# Side-chain changes in a minibinder against a DUF4242 domain

The target is a DUF4242 domain-containing protein from Candidatus Curtissbacteria.

Target sequence: MPFFIGVHKFPQALSDEEIEGKWAKYKQSCATLGIKPVKLHYNGAKASAFCETEASSEEEVTKAHEAAGLTVDEVIETKAAAKI

Starting binder sequence: MSEKDRKAFSNFIDIFIDLLDEMDEKGNPEEYKKLFELTAKQIKKQHSPKLASYVSMGLDMFDQVVEKRKKES

Folding the sequences together gives this model.
């Protein structure tokens, strides 16, 4: 199954708690859509995150964000998450 | 982003994840930070400003992990 990186630039800095809350909503959305949220990398002070998702298509990742009420700036297919 | 940029970012992310995993297992966070900074610098020189901004995001995230590791040791 392909892996995707979602790139997030937030409009302002976020606390770890705020980012982790967004990740939790995204994980619920992924469960509903049948795709796997793998890992979140983030720097809240720099208003940035990379999310790793295992899915069949870029569209599934985009839909999971929309269903969670989240934006994503880019969704890019990668192979690196397959090592996990 | 262009197809060239998308491939470069995919390769950058592969390296980002690989080095984070190796640092967790082996070692010296400052060595991994320096290696990642060199890699990121080369990619930023060869590609668009948009890709350069995403690479900078990865550098900031990696640096945050390095600083956290230093506090734990």
């Amino acid at each position: 199954m392909p892996f995707f990186i979602g790139v997030h630039k937030f409009p302002q800095a976020l606390s770890d708690e705020e980012i982790e809350g967004k990740w939790a909503k995204y994980k619920q959305s992924c469960a509903t859509l049948g795709i796997k949220p793998v890992k979140l990398h983030y720097n809240g002070a720099k208003a940035s995150a990379f999310c790793e998702t295992e899915a069949s298509s870029e569209e599934e990742v985009t839909k999971a964000h929309e269903a969670a009420g989240l934006t994503v700036d880019e969704v890019i297919e990668t192979k690196a998450a397959a090592k996990i | 982003m262009s197809e060239k940029d998308r491939k470069a970012f995919s390769n950058f992310i592969d390296i980002f994840i690989d080095l984070l995993d190796e640092m967790d297992e082996k070692g010296n966070p400052e060595e991994y930070k320096k290696l990642f900074e060199l890699t990121a610098k080369q990619i930023k020189k060869q590609h668009s400003p948009k890709l350069a901004s995403y690479v900078s995001m990865g550098l900031d995230m990696f640096d945050q992990v390095v600083e956290k590791r230093k506090k734990e040791s």

Every structure and binding effect described here is a computational prediction, not a measurement.

## 1. Binder positions 1, 9 and 17

M1→I + F9→A + I17→T is predicted to diminish binding relative to the starting design, the first reference. In binder helix 1, F9 covers the target's hydrophobic I5, V7, F50 and I76, whereas alanine only grazes I76, a plausible cost. T17 keeps its contact with target E52, and residue 1 moves from target I76 to E74.

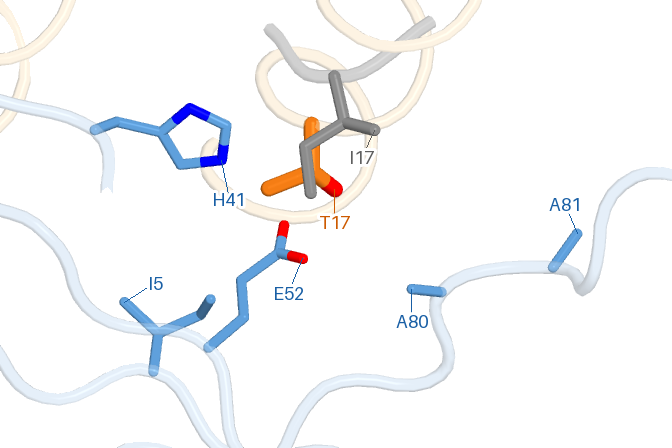
I17→T near target I5, H41 and E52, with the old side chain gray, the new one orange and target residues blue. Only one of the repeated predictions is pictured each time, with dashes for its possible hydrogen bonds; only those that persist from model to model count as bonds in the text.

## 2. Binder positions 16 and 60

F16→L + D60→L is predicted to diminish binding sharply. The F16 ring in helix 1 rests against target H41 and F50, while the smaller leucine finds no lasting partner. In helix 3, L60 touches target N43 as well as K46, but gives up a negative charge beside that lysine. Either loss could matter.

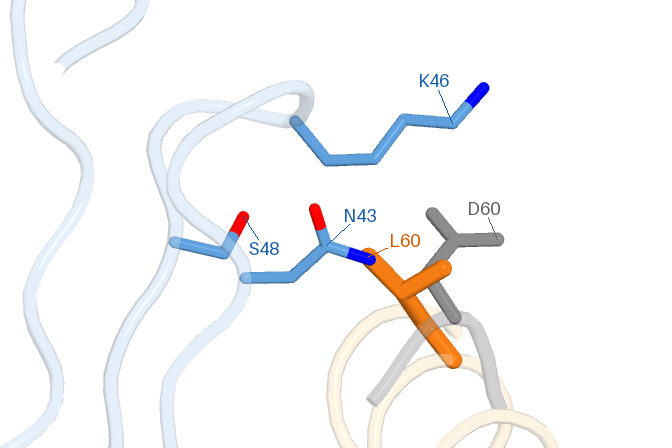
D60→L beside target N43, K46 and S48.

## 3. Binder positions 6 and 20

With R6→E + L20→F, predicted binding diminishes. R6, in helix 1, forms a salt bridge with target E58 and a hydrogen bond to the V75 backbone. Glutamate loses both and sits near the target's like-charged E74, which probably outweighs the closer packing of F20 on target H41.

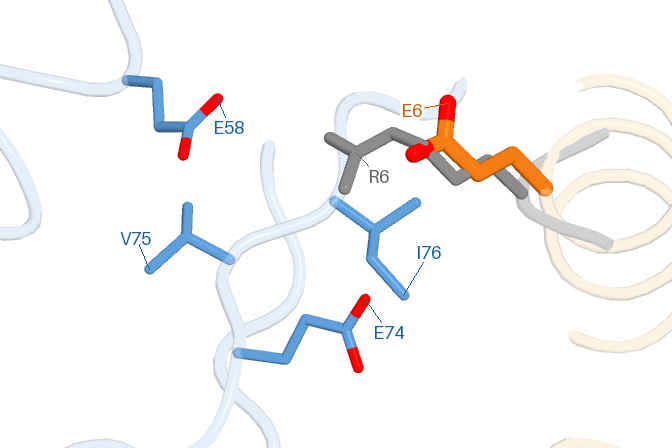
R6→E among target E58, E74, V75 and I76.

## 4. Binder positions 9 and 61

F9→L + M61→I is predicted to boost binding, and this design becomes the reference. L9 retains only target I76 from the patch that phenylalanine covered. In helix 3, I61 lies against the same target strand residues as methionine: H41, Y42, S48, A49 and F50. A less flexible side chain may suit that site, but the contacts do not clearly explain the gain.

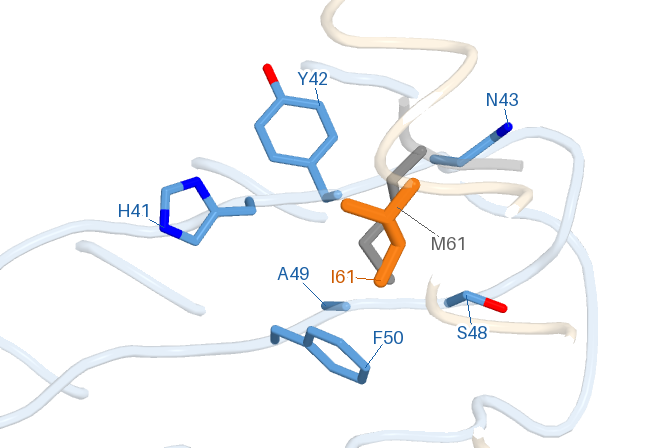
M61→I against target H41, Y42, S48, A49 and F50.

## 5. Binder positions 13 and 25

Predicted binding is essentially unchanged by I13→V + E25→M, so the reference stands. In helix 1, the shorter V13 keeps target I5 but lets go of I76 and T78, and M25 forfeits a salt bridge with target K83. These contacts appear dispensable, or are offset as binder F12 reaches target F50.

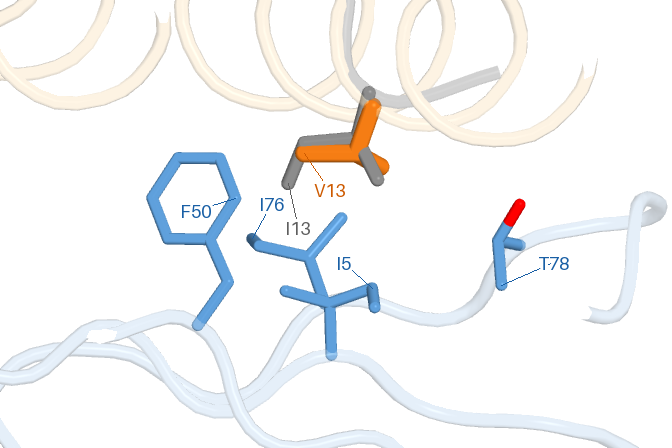
I13→V near target I5, F50, I76 and T78.

## 6. Binder positions 16 and 61

F16→Q + I61→A is predicted to diminish binding severely, and no reliable binding arrangement emerges. Both original side chains cover target H41 and F50. Making one polar and truncating the other probably strips this surface of much of its nonpolar cover.

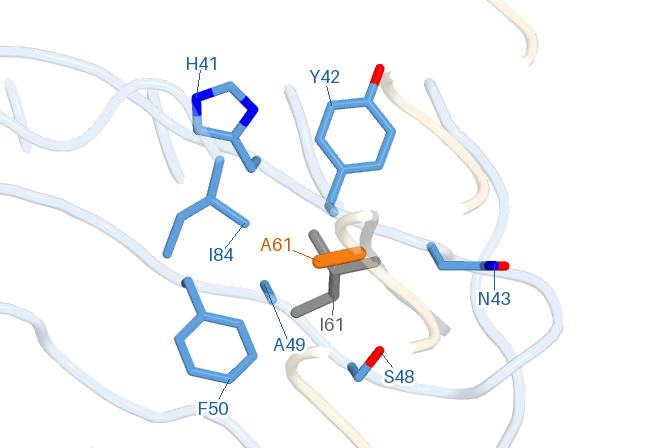
I61→A beside target H41, Y42, S48, A49 and F50.

## 7. Binder positions 17, 54 and 60

A steep drop in predicted binding follows I17→K + Y54→I + D60→E, with the binder's placement left uncertain. In the reference, I17 touches target I5 and T78, Y54 in helix 3 lies on V7 and hydrogen-bonds to E74, and D60 meets K46. Losing the tyrosine's ring and hydroxyl, or placing a charge near target I5, could be responsible.

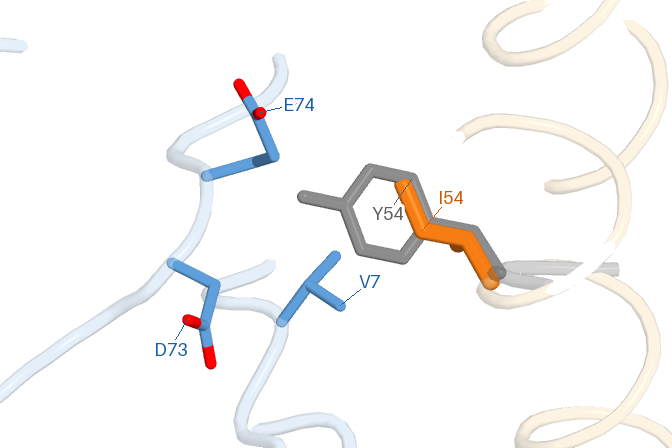
Y54→I, laid onto the reference pose, near target V7, D73 and E74.

## 8. Binder positions 13 and 17

I13→F + I17→W is predicted to diminish binding greatly. The isoleucines sit one helical turn apart, both against target I5 and T78. The new complex cannot be modelled with confidence, but two bulky rings may simply overfill this space.

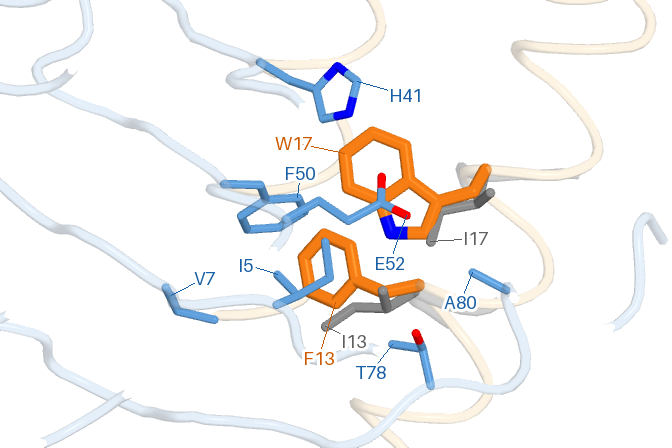
I13→F + I17→W, laid onto the reference pose, near target I5, F50 and T78.

## 9. Binder positions 30 and 57

E30→D + M57→A leaves predicted binding about level and is not kept. Residue 30, in helix 2, has no stable target partner in either form. In helix 3, M57 spans target V7, H8, K9 and S48, while alanine just brushes K9 and S48. The methionine apparently adds little, although new contacts, including binder Y54 with target D73, may compensate.

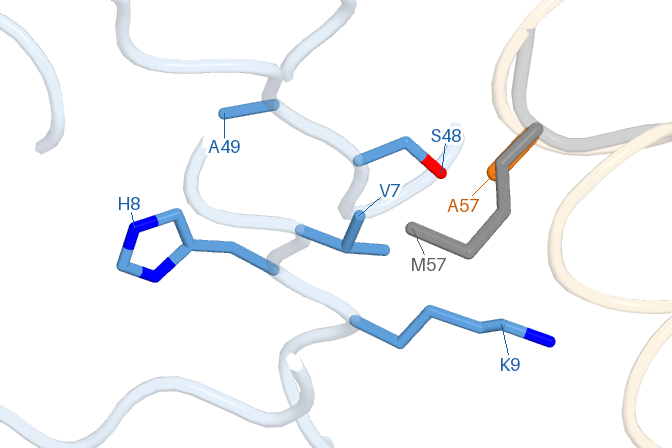
M57→A facing target V7, H8, K9 and S48.

## 10. Binder positions 13 and 16

The pair I13→T + F16→L is predicted to diminish binding. T13 keeps target I5 and trades I76 and T78 for F50, bringing a hydroxyl to a nonpolar surface. L16 reaches target F50 but not H41. As in design 2, leucine seems an incomplete substitute for the ring, though neither design isolates it.

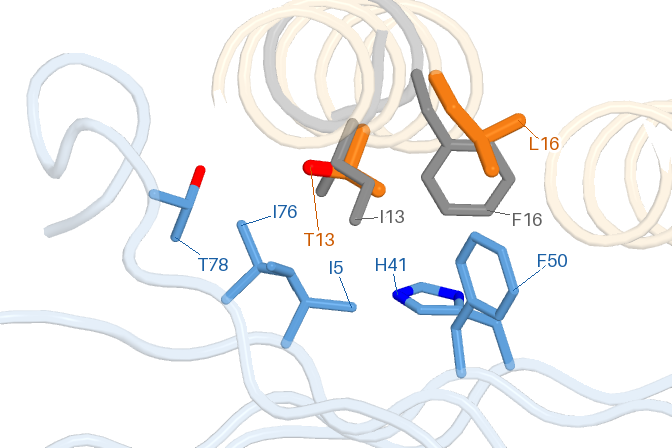
I13→T + F16→L near target I5, H41 and F50.

## 11. Binder positions 57 and 65

M57→I + V65→A is predicted to boost binding and gives the new reference. I57 keeps target V7, K9 and S48 and exchanges H8 for F50, which binder I13 now also touches. Better cover of this aromatic residue may explain the gain. Residue 65, further along helix 3, makes no persistent target contact before or after, but could act indirectly.

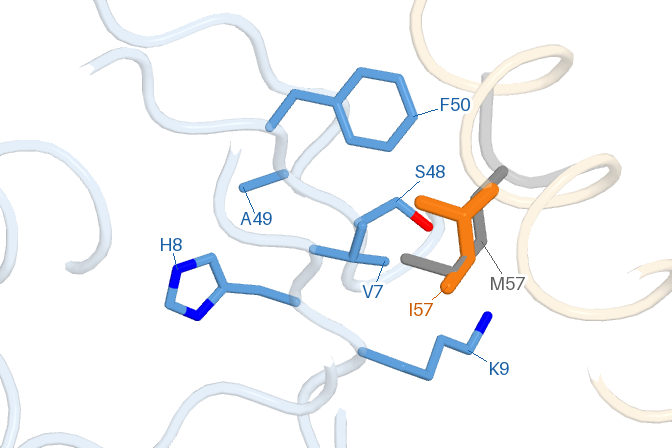
M57→I against target V7, K9, S48 and F50.

## 12. Binder positions 6, 20 and 57

Predicted binding diminishes markedly with R6→L + L20→F + I57→E. Leucine cannot reproduce the salt bridges from R6 to target E58 and E74, or its hydrogen bond to the V75 backbone. E57 stays by target K9 and S48 but leaves the hydrophobic V7 and F50. F20 again meets target H41, apparently without making up for these losses.

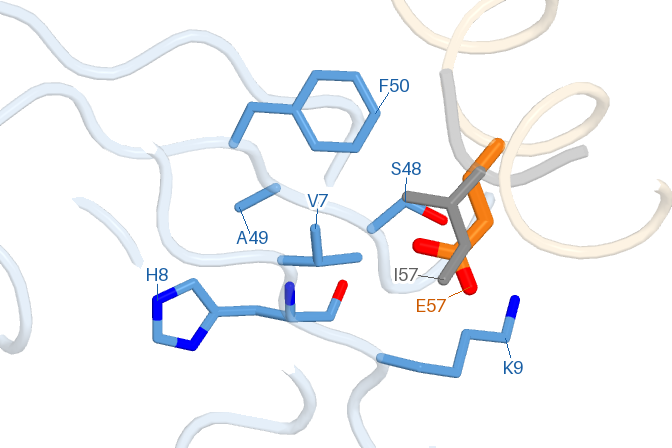
I57→E near target V7, K9, S48 and F50.

## 13. Binder positions 9 and 61

L9→Y + I61→P is predicted to diminish binding drastically and yields no dependable model of the complex. Proline lacks a backbone amide hydrogen and may distort helix 3 where I61 meets target H41 and F50. Tyrosine adds bulk and a hydroxyl where L9 touches target I76, though the similarly sized phenylalanine fits there in the starting design.

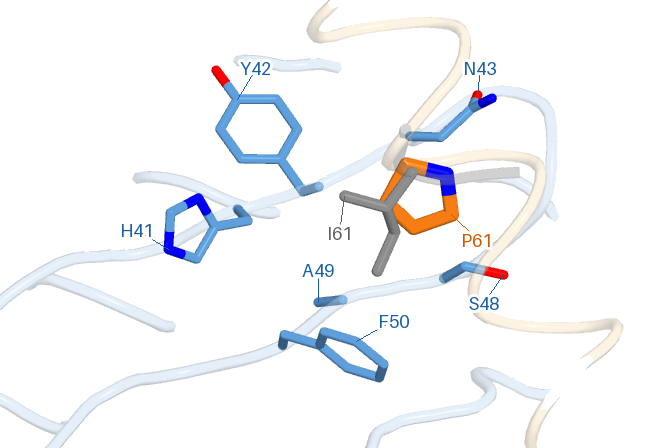
I61→P, laid onto the reference pose, beside target H41, Y42 and F50.

## 14. Binder positions 20 and 54

L20→H + Y54→L also diminishes predicted binding heavily, leaving the binder without a well-defined placement. L20 only skims target H41, whereas Y54 lies against V7, D73 and E74 and hydrogen-bonds to the D73 backbone. Together with design 7, this suggests that an aliphatic residue cannot replace the tyrosine.

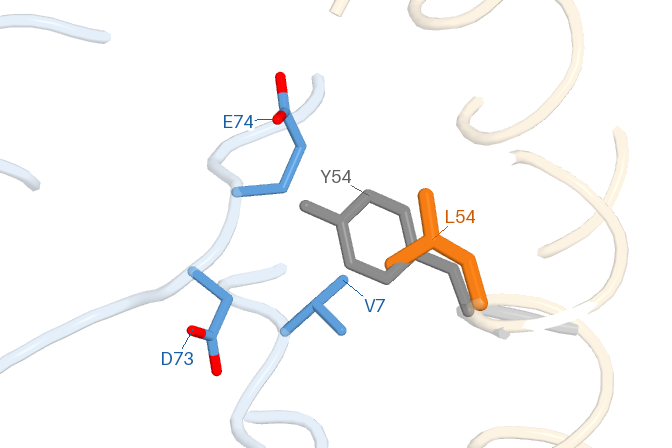
Y54→L, laid onto the reference pose, near target V7, D73 and E74.

## 15. Binder positions 61 and 64

I61→S + Q64→D is predicted to diminish binding by a wide margin. Serine hydrogen-bonds to the backbone of target H41 but abandons Y42, S48, A49 and F50. One turn along helix 3, D64 touches target N43 just as glutamine does. The lost nonpolar packing at 61 is thus the likelier cause.

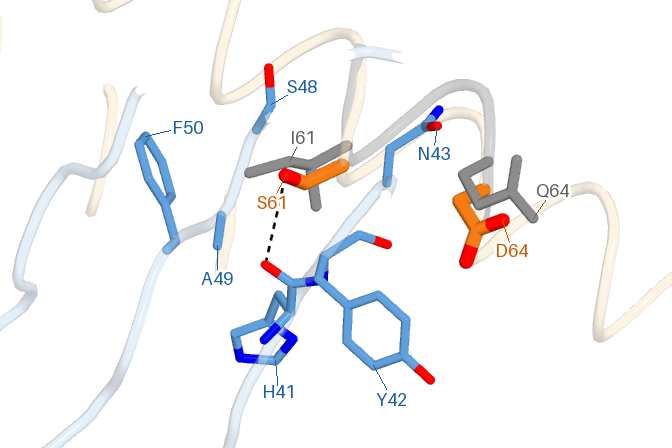
I61→S + Q64→D near target H41, N43 and F50.

## 16. Binder positions 6 and 9

R6→K + L9→D brings a large fall in predicted binding. Despite its charge, K6 maintains none of arginine's links to target E58, E74 and V75, and D9 leaves the hydrophobic I76. The binder shifts, and its F16 loses target H41 and F50. The lysine cannot be judged alone, since the aspartate may drive that shift.

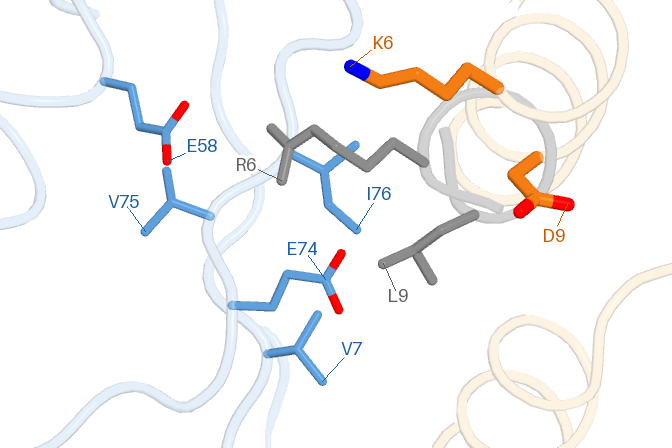
R6→K + L9→D near target E58, E74, V75 and I76.

## 17. Binder positions 10, 16 and 64

S10→A + F16→M + Q64→G is predicted to diminish binding. In helix 1, A10 touches target T78 but lacks serine's hydrogen bond to the E77 backbone. M16 still reaches target H41 and F50, though without a ring. G64 hardly meets target N43 and may loosen helix 3. Any of these could contribute.

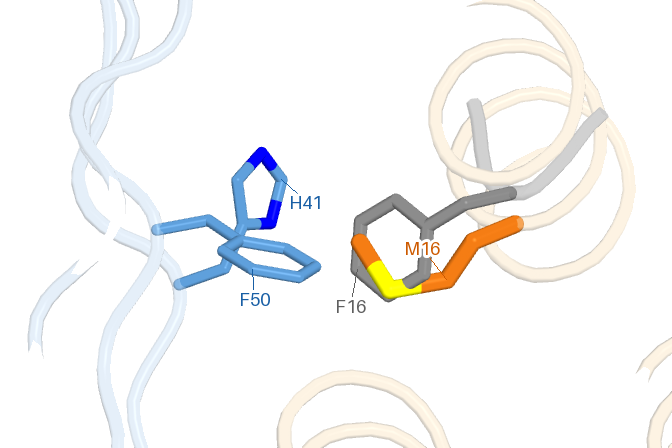
F16→M against target H41 and F50.

## 18. Binder positions 18, 24 and 50

D18→N + D24→E + K50→R is predicted to boost binding, making this design the reference. In helix 3, R50 restores a salt bridge with target E74 that lysine lost in design 11. In helix 1, N18 comes within slight reach of target A80, while E24 loses touch with I84. Binder D14 and I17 also gain contacts with A80, so both the bridge and this loop may help.

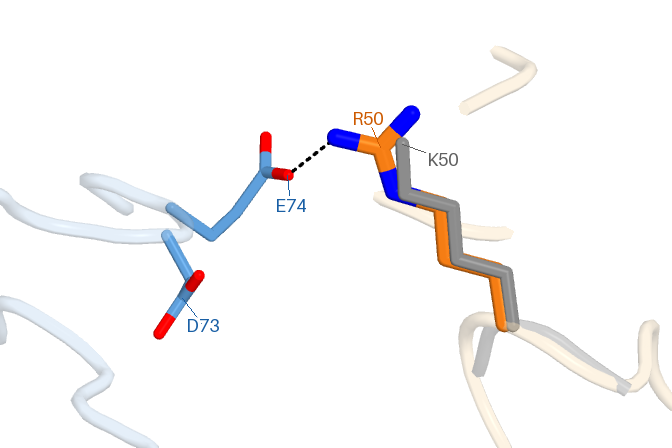
K50→R beside target D73 and E74.

## 19. Binder positions 17 and 64

I17→L + Q64→D has no appreciable effect on predicted binding and is not adopted. L17 keeps target A80 and swaps A81 for H41, while D64 stays against target N43. This tolerance of aspartate supports the inference that I61→S is the costly change in design 15.

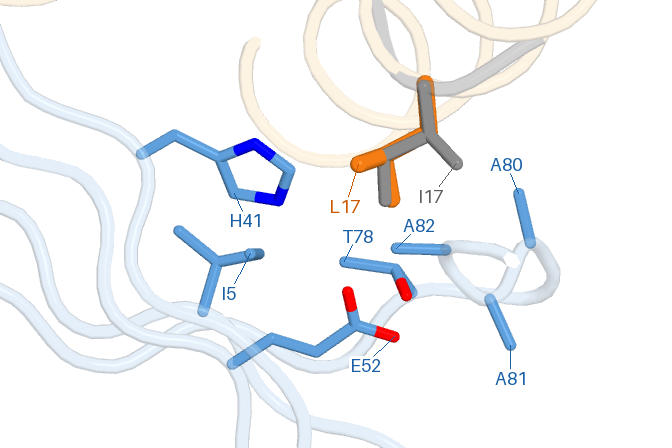
I17→L near target H41, A80 and A81.

## What the predictions favor

Design 18 is the best overall, with a confidently modelled interface and far stronger predicted binding than the starting design. It carries F9→L + D18→N + D24→E + K50→R + M57→I + M61→I + V65→A.

Final binder sequence: MSEKDRKALSNFIDIFINLLDEMEEKGNPEEYKKLFELTAKQIKKQHSPRLASYVSIGLDIFDQAVEKRKKES

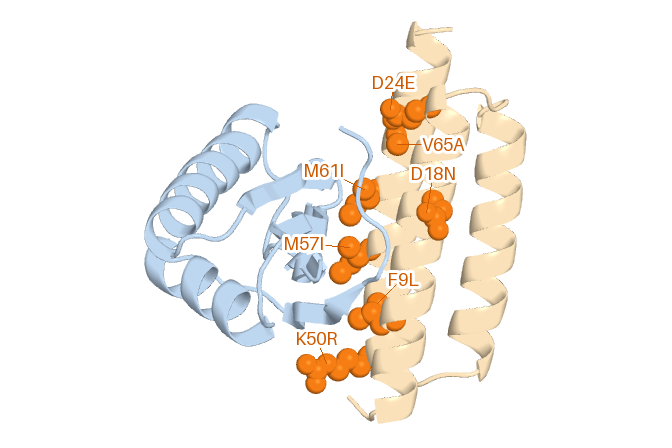
The final complex, with the target pale blue, the binder pale orange and side chains that differ from the start as orange spheres.

Because changes come in groups, preferences at single positions remain inferences. The predictions favor nonpolar cover of the target's strands around I5, V7, H41, F50 and I76. The binder supplies this with leucine at 9, isoleucine or valine at 13, phenylalanine at 16, and isoleucine at 57 and 61. Isoleucine or leucine suits 17, beside the target's A80 loop.

Around this core, they favor arginine at binder positions 6 and 50, facing the target's acidic E58 and E74, and tyrosine at 54 for both packing and hydrogen bonding. Binder S10 and D14 add hydrogen bonds to the target backbone at E77, K79 and A80.

The predictions argue against acidic residues at binder positions 6, 9 and 57, large rings at 13 and 17 together, replacing F16 or Y54, and small residues or proline at 61.